# Lecture Notes: A Two-Helix Binder on a BHLH Domain-Containing Protein

The target is a BHLH domain-containing protein from Tylenchina, shown here as what may be one domain of it: MNSSERKKQTHLRCERQRREAINSGYSELKDLLPASASFTGCKTTNAAILFRAADYVKSLDSSIEKNEEELSKLQTQFAALEMILQQYENFSFDSQTSSVIQLKMLQNFLDKCFESFLANVDVSNYKSLTNSLLMWIERIDFQNMSDALLMPVYKQMK

The starting binder, the first parent sequence: NYAIDRVSFIVAGLQFFINIKQGLIKILEKRLKELEEEGDEGNEEEIEEIKELIEKVEKAKERTEKAKEKYEEILEELEEEYEEEQGGEDEDEN

Predicted complex (target, then binder):
Amino acid sequence: MNSSERKKQTHLRCERQRREAINSGYSELKDLLPASASFTGCKTTNAAILFRAADYVKSLDSSIEKNEEELSKLQTQFAALEMILQQYENFSFDSQTSSVIQLKMLQNFLDKCFESFLANVDVSNYKSLTNSLLMWIERIDFQNMSDALLMPVYKQMK
Amino acid sequence: NYAIDRVSFIVAGLQFFINIKQGLIKILEKRLKELEEEGDEGNEEEIEEIKELIEKVEKAKERTEKAKEKYEEILEELEEEYEEEQGGEDEDEN
Repeated sequence: MNSSERKKQTHLRCERQRREAINSGYSELKDLLPASASFTGCKTTNAAILFRAADYVKSLDSSIEKNEEELSKLQTQFAALEMILQQYENFSFDSQTSSVIQLKMLQNFLDKCFESFLANVDVSNYKSLTNSLLMWIERIDFQNMSDALLMPVYKQMK
Repeated sequence: NYAIDRVSFIVAGLQFFINIKQGLIKILEKRLKELEEEGDEGNEEEIEEIKELIEKVEKAKERTEKAKEKYEEILEELEEEYEEEQGGEDEDEN
């Protein structure tokens, strides 16, 4: 009789401890959820906590994807801009053998190219960078641009 | 001379775009190397895509290099003609 009562009391205590652990888990999960609350009820149930937690995890996954996309876009943008800057610096060193007119034309061209690059080149990913950069280069018409850039320099000299 | 200045600008512009295309190839090659060093299962499609982009840019660069060579020949001929005219003019002034 004492041994049977001890087994019963041990079983009840283990069940109570299990329920307390589950409820503590829900309380911890509730505390991790953002303060933006639903107006669907005055009392927060364990089921409501689970549904809000599931939605929050989905929201975090979406935010991680968006952040990874933005990081990739910024890394691609930095690489493209660094490459363009290096081309400008390298050309400036080689211009010592060029006429003053050629240097002025090229400097004006590079300034307009930088503005046109920012407006037309999509640096979101490597595929869009490659395709948009190649199209941007093809849209530039050097024959027509050479007259537009050169004529003001000749007028200024005369 | 206006013709010399115009053709010189075209040559310089073509060289600028050759250099940009080469820079783009280097950016793509750096990305390709990063993907190959990771060795992850999900990278095979991206690796193939990057290789195709590199080939596309190399073909575009080759076309621009050929165009530049054409204008360089024109520029050399124009410069030779200008030098001949200056030499003749100097002799006439004496």

Every structure and every binding outcome below was computed, not measured, and any of them could be wrong.

## The start of helix 1 and the middle of helix 2

The first mutant carried tryptophan in place of Tyr2 and phenylalanine in place of Leu53. The complex formed by the target and this binder was predicted to be far looser than with the parent sequence, which was kept. In the parent, Tyr2, near the start of binder helix 1, hydrogen-bonded target Asp147 and lay against Leu150 and Tyr154. Leu53, on binder helix 2, lay against target Lys127 and Thr130. The model of the mutant gave no arrangement worth trusting, so the contacts cannot explain the drop, and neither mutation can be singled out.

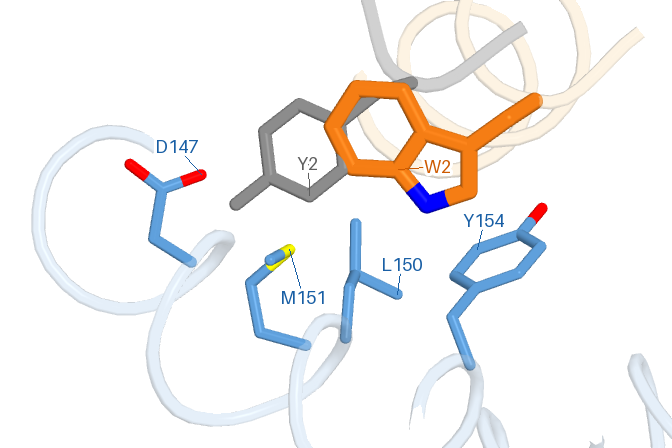
Close-up of tryptophan in place of Tyr2, with the old side chain gray, the new one orange, and target residues Asp147, Leu150, Met151 and Tyr154 blue. Here and below, any dashes link polar atoms that lie close in one sampled model; the discussion ignores those that don't recur across predictions.

## Along helix 1

The next mutant had lysine in place of Phe17 and methionine in place of Gly23. Entry note: this variant was predicted to bind the target about as tightly as the parent sequence, which stayed in use. Phe17, midway along helix 1, had packed against target Phe109, Trp136, Ile137, Ile140 and Phe142. Lys17 gave up Phe109 and Trp136 but hydrogen-bonded the backbone of Ile137 and Ile140, while Met23 settled against target Met83. The new hydrogen bonds may have offset the lost aromatic packing.

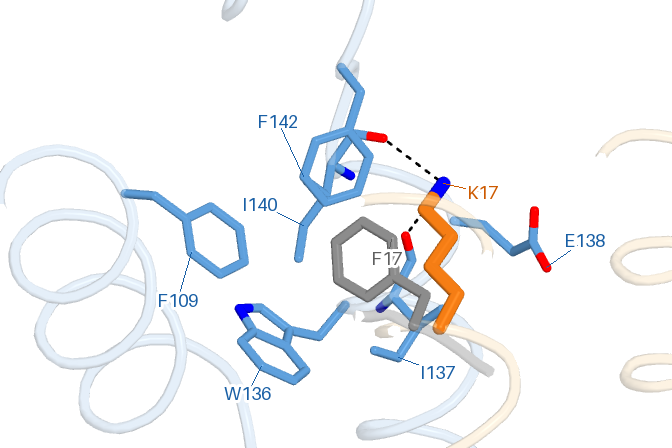
Close-up of lysine in place of Phe17, with target residues Phe109, Trp136, Ile137, Glu138, Ile140 and Phe142.

Threonine in place of Ser8 was then combined with serine in place of Asn19, both on helix 1. The thing to know about this pair is that it was predicted to leave the interaction with the target alone, and the parent sequence did not change. Residue 8 sat only at the edge of target Gln102 before and after. Ser19 touched target Gln87 more lightly than Asn19 had. Both mutations swapped one small polar side chain for another, which probably explains the modest effect.

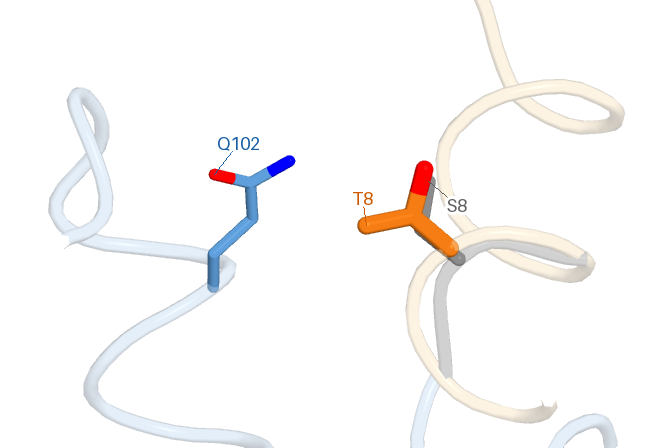
Close-up of threonine in place of Ser8, with target residue Gln102.

## Around Tyr126, Lys127 and Thr130

Another mutant placed tryptophan in place of Glu49 and glutamate in place of Leu53, both on helix 2. Basically, the pair pushed predicted binding sharply downward, and the parent sequence was retained. Glu49 had only grazed target Lys127, whereas Leu53 packed on Lys127 and Thr130. No dependable arrangement came out of the model. Losing a nonpolar side chain at position 53 may have hurt, but Trp49 was present too, so the cause remains open.

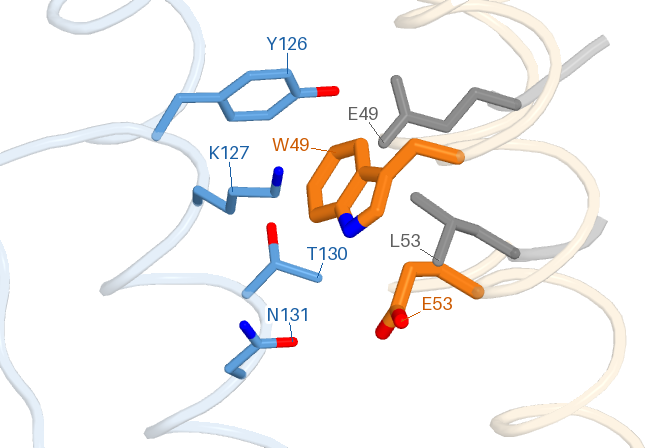
Close-up of glutamate in place of Leu53 and tryptophan in place of Glu49, with target residues Tyr126, Lys127, Thr130 and Asn131.

Asparagine in place of Leu28 was tested alone. It was predicted to be unfavorable for binding, and the parent sequence stayed. Leu28, in the second half of helix 1, had packed against target Tyr126. Asn28 lost that contact and hydrogen-bonded target Thr130 instead. A polar side chain probably could not replace leucine's nonpolar contact with the aromatic ring, though neighboring binder residues shifted as well.

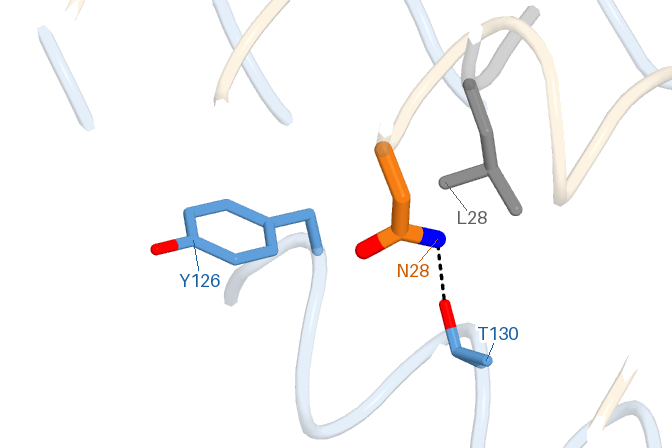
Close-up of asparagine in place of Leu28, with target residues Tyr126 and Thr130.

## The loop from Phe91 to Thr97 and its surroundings

The next mutant combined threonine in place of Asp5 with lysine in place of Phe17. Affinity class for this pair: improved, by prediction, so it became the new parent sequence. Asp5, near the start of helix 1, had hydrogen-bonded target Tyr154 and packed on Leu150. Thr5 kept both contacts and added hydrogen bonds to Ser95 and Thr97. Lys17 again hydrogen-bonded the backbone of Ile137 and Ile140. Elsewhere, binder Ser8 gained a hydrogen bond to the backbone of Asp94, while Arg6 lost its hydrogen bonds to Ser146 and the backbone of Gln143. The added polar contacts may have helped, but the two mutations were not separated here.

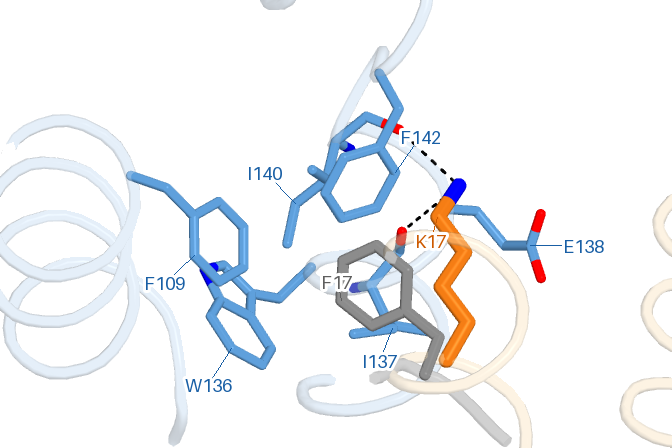
Close-up of lysine in place of Phe17, with target residues Phe109, Trp136, Ile137, Glu138, Ile140 and Phe142.

Aspartate was then restored in place of Thr5, together with methionine in place of Leu53. The complex with this binder was predicted to be no different in strength from that of the parent sequence, which was kept. Asp5 returned to its earlier contacts with Leu150 and Tyr154, without those to Ser95 and Thr97. Met53 held Lys127 and Thr130 and also reached Tyr126. Its added nonpolar contact may have compensated for the losses at position 5, so the value of Thr5 stayed unsettled.

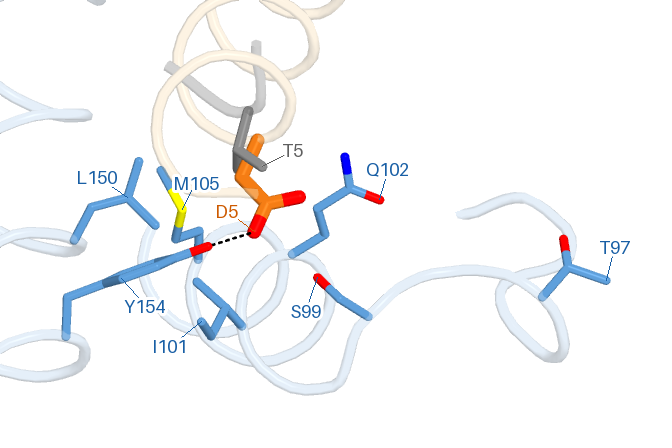
Close-up of aspartate in place of Thr5, with target residues Thr97, Ser99, Ile101, Gln102, Met105, Leu150 and Tyr154.

Lysine in place of Ala12 came with phenylalanine in place of Leu14, both on helix 1. Entry note: this variant was predicted to bind about as tightly as the parent sequence, which remained. Ala12 had packed on target Phe91 and Phe93; Lys12 merely brushed Ser98 and Gln102. Phe14 stayed at the margin, near Phe142 and Gln143. Thr5 and Ser8 also lost hydrogen bonds to the loop, and the contacts do not show why these losses had so little predicted effect.

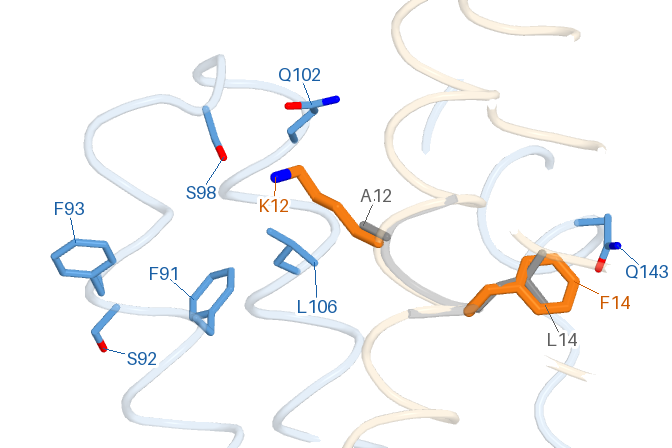
Close-up of lysine in place of Ala12 and phenylalanine in place of Leu14, with target residues Phe91, Ser92, Phe93, Ser98, Gln102, Leu106 and Gln143.

Asparagine in place of Ser8 was the next single mutation. The thing to know about it is that it was predicted to leave the interaction with the target alone; the parent sequence stood. Asn8 kept the hydrogen bond to the backbone of target Asp94 and also packed on that residue. Both side chains are polar, which probably let either one do the job.

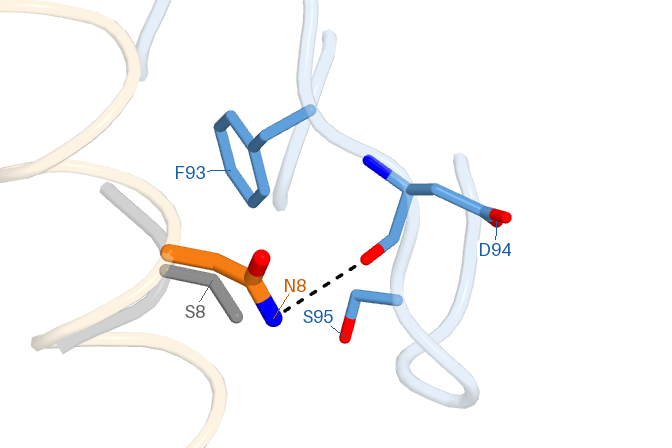
Close-up of asparagine in place of Ser8, with target residues Phe93, Asp94 and Ser95.

## Helix 2 near Leu134, and its neighbors on helix 1

Phenylalanine in place of Ala60, on helix 2, was also made alone. Basically, it pushed predicted binding nowhere, and the parent sequence was unchanged. Ala60 had only skimmed target Leu134, whereas Phe60 packed on Leu134 and Glu138. Arg6 also regained its hydrogen bonds to Ser146 and the backbone of Gln143. The contacts do not explain why these additions brought no predicted gain.

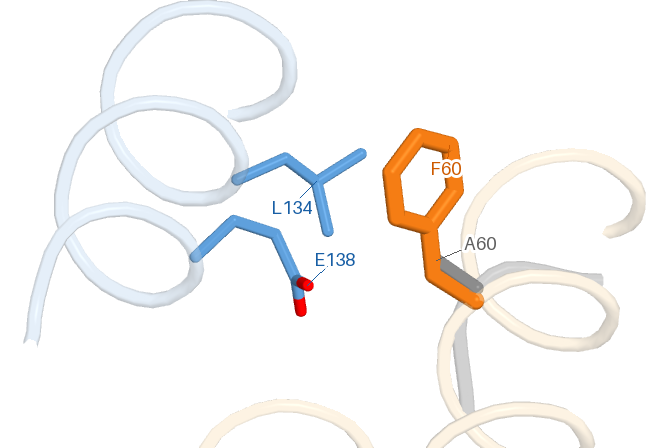
Close-up of phenylalanine in place of Ala60, with target residues Leu134 and Glu138.

Methionine in place of Leu28 was paired with glutamate in place of Lys56. Together they were predicted to be neutral for binding, and the parent sequence was kept. Met28 preserved the packing on Tyr126 and added Thr130. Glu56, on helix 2, lost the hydrogen bond to target Asn131 and the packing on Leu134 that Lys56 had made. Methionine is nonpolar like leucine, which may be why position 28 accepted it.

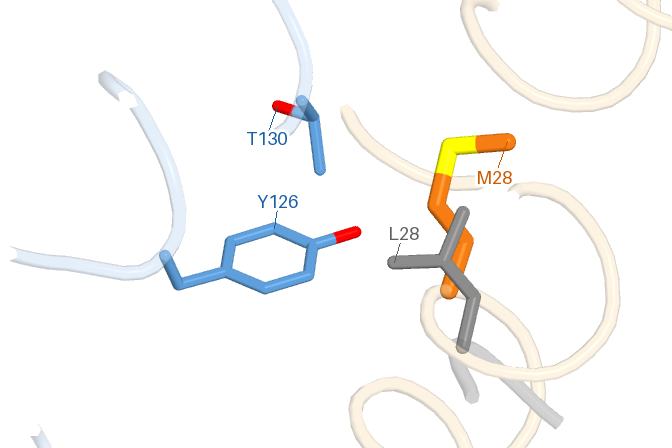
Close-up of methionine in place of Leu28, with target residues Tyr126 and Thr130.

Glutamate in place of Lys26 was combined with phenylalanine in place of Leu53. Affinity class for this pair: improved, by prediction, and it became the parent sequence. Residue 26, on helix 1, had no lasting target contact in either form. Phe53 packed on the same Lys127 and Thr130 as Leu53. Arg6 regained its hydrogen bonds to Ser146 and the backbone of Gln143, but that had also happened in mutants with no predicted gain. Phenylalanine's larger nonpolar surface may have helped, although Glu26 cannot be excluded as a contributor.

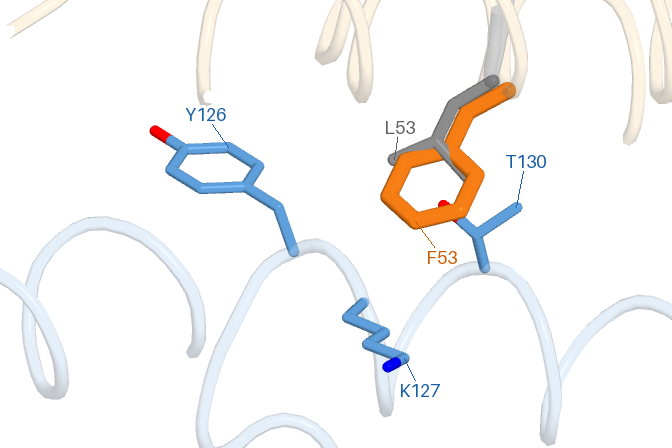
Close-up of phenylalanine in place of Leu53, with target residues Tyr126, Lys127 and Thr130.

## The far part of helix 2 and the polar anchors of helix 1

Asparagine in place of Tyr82, toward the far end of helix 2, was tried alone. The complex with this binder was predicted to be no different in strength from the parent's, and the parent sequence stayed. Both side chains made only a glancing contact with target Gln96, so there was probably little to lose.

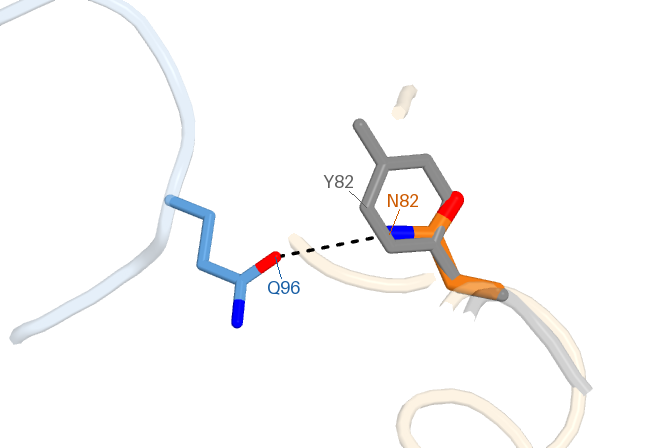
Close-up of asparagine in place of Tyr82, with target residue Gln96.

Next came aspartate in place of Arg6 and glutamate in place of Lys17. Entry note: this variant was predicted to bind the target far less tightly than the parent sequence, which was retained. Arg6 had formed a salt bridge with target Asp147 and hydrogen bonds to Ser146 and the backbone of Gln143. Lys17 had hydrogen-bonded the backbone of Ile137 and Ile140. The mutant yielded no reliable arrangement. Placing a negative charge near Asp147 was probably harmful, but the shares of the two mutations cannot be divided.

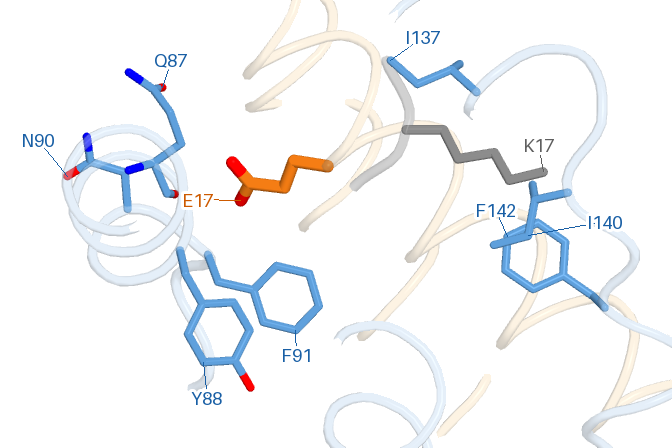
Close-up of glutamate in place of Lys17, with target residues Gln87, Tyr88, Asn90, Phe91, Ile137, Ile140 and Phe142.

## The margins, and the Leu150 to Tyr154 patch

Tyrosine in place of Leu14 was joined to arginine in place of Lys56. The thing to know about this pair is that it was predicted to leave the interaction with the target alone, so the parent sequence carried on. Tyr14 gained a hydrogen bond to target Gln143. Arg56 kept the one to Asn131 but lost the packing on Leu134. These small exchanges may simply have balanced.

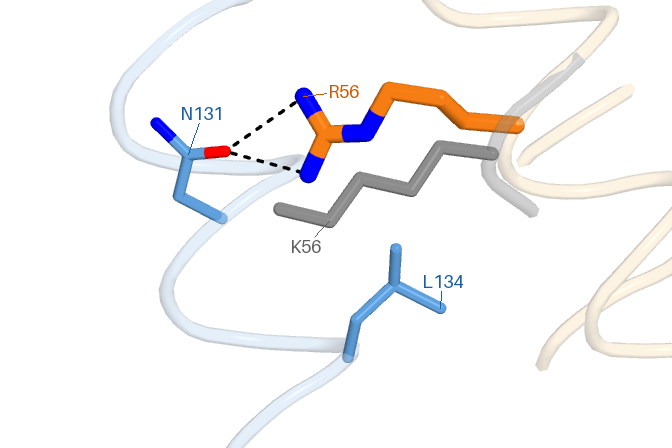
Close-up of arginine in place of Lys56, with target residues Asn131 and Leu134.

Tryptophan in place of Tyr2 returned, this time alone and in a parent sequence already carrying Phe53. Basically, it pushed predicted binding upward, and the mutant became the parent sequence. Tyr2 had hydrogen-bonded Asp147 and packed on Leu150, Met151 and Tyr154. Trp2 gave up the Asp147 bond, kept that packing, added Ser146, and made a hydrogen bond from its own backbone to Tyr154. Its larger aromatic surface probably suited this patch. The contacts do not reveal why the earlier pairing of Trp2 with Phe53 had failed in a different background.

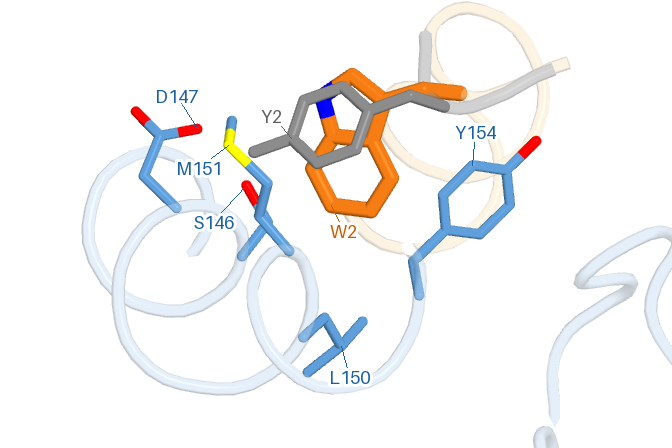
Close-up of tryptophan in place of Tyr2, with target residues Ser146, Asp147, Leu150, Met151 and Tyr154.

## The overall best design

That mutant was the overall best, predicted to bind far better than the starting binder. It combined Trp2, Thr5, Lys17, Glu26 and Phe53.

The best binder sequence: NWAITRVSFIVAGLQFKINIKQGLIEILEKRLKELEEEGDEGNEEEIEEIKEFIEKVEKAKERTEKAKEKYEEILEELEEEYEEEQGGEDEDEN

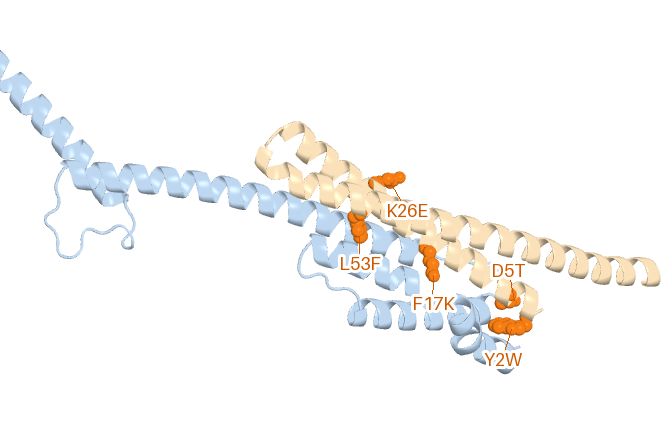
The whole final complex, with the target pale blue, the binder pale orange, and the side chains that differ from the start shown as orange spheres.

## What this target wants from a binder

The predictions favored a broad aromatic side chain at binder position 2, over target Leu150, Met151 and Tyr154, though tryptophan's benefit depended on the rest of the sequence. At position 53, beside Lys127 and Thr130, they favored a nonpolar side chain: leucine and methionine served, and phenylalanine appeared in the improved pair. Glutamate there appeared only in a failed pair. Position 28 called for a nonpolar partner for Tyr126, with asparagine the clearest example of what to avoid.

Keeping positive charge at positions 6 and 17 looked prudent, because reversing both together was predicted to be very damaging. Arg6 faced Asp147, while Lys17 reached the backbone of Ile137 and Ile140; Phe17 had also been workable. Near the loop, small polar side chains suited position 8, but the advantage of Thr5 over Asp5 was unproven.

Positions 14, 56 and 82 tolerated the changes tried, so they offered less leverage. The broader lesson was to judge a mutation in its background: added contacts did not guarantee a predicted gain, and a change that failed in one combination could help in another.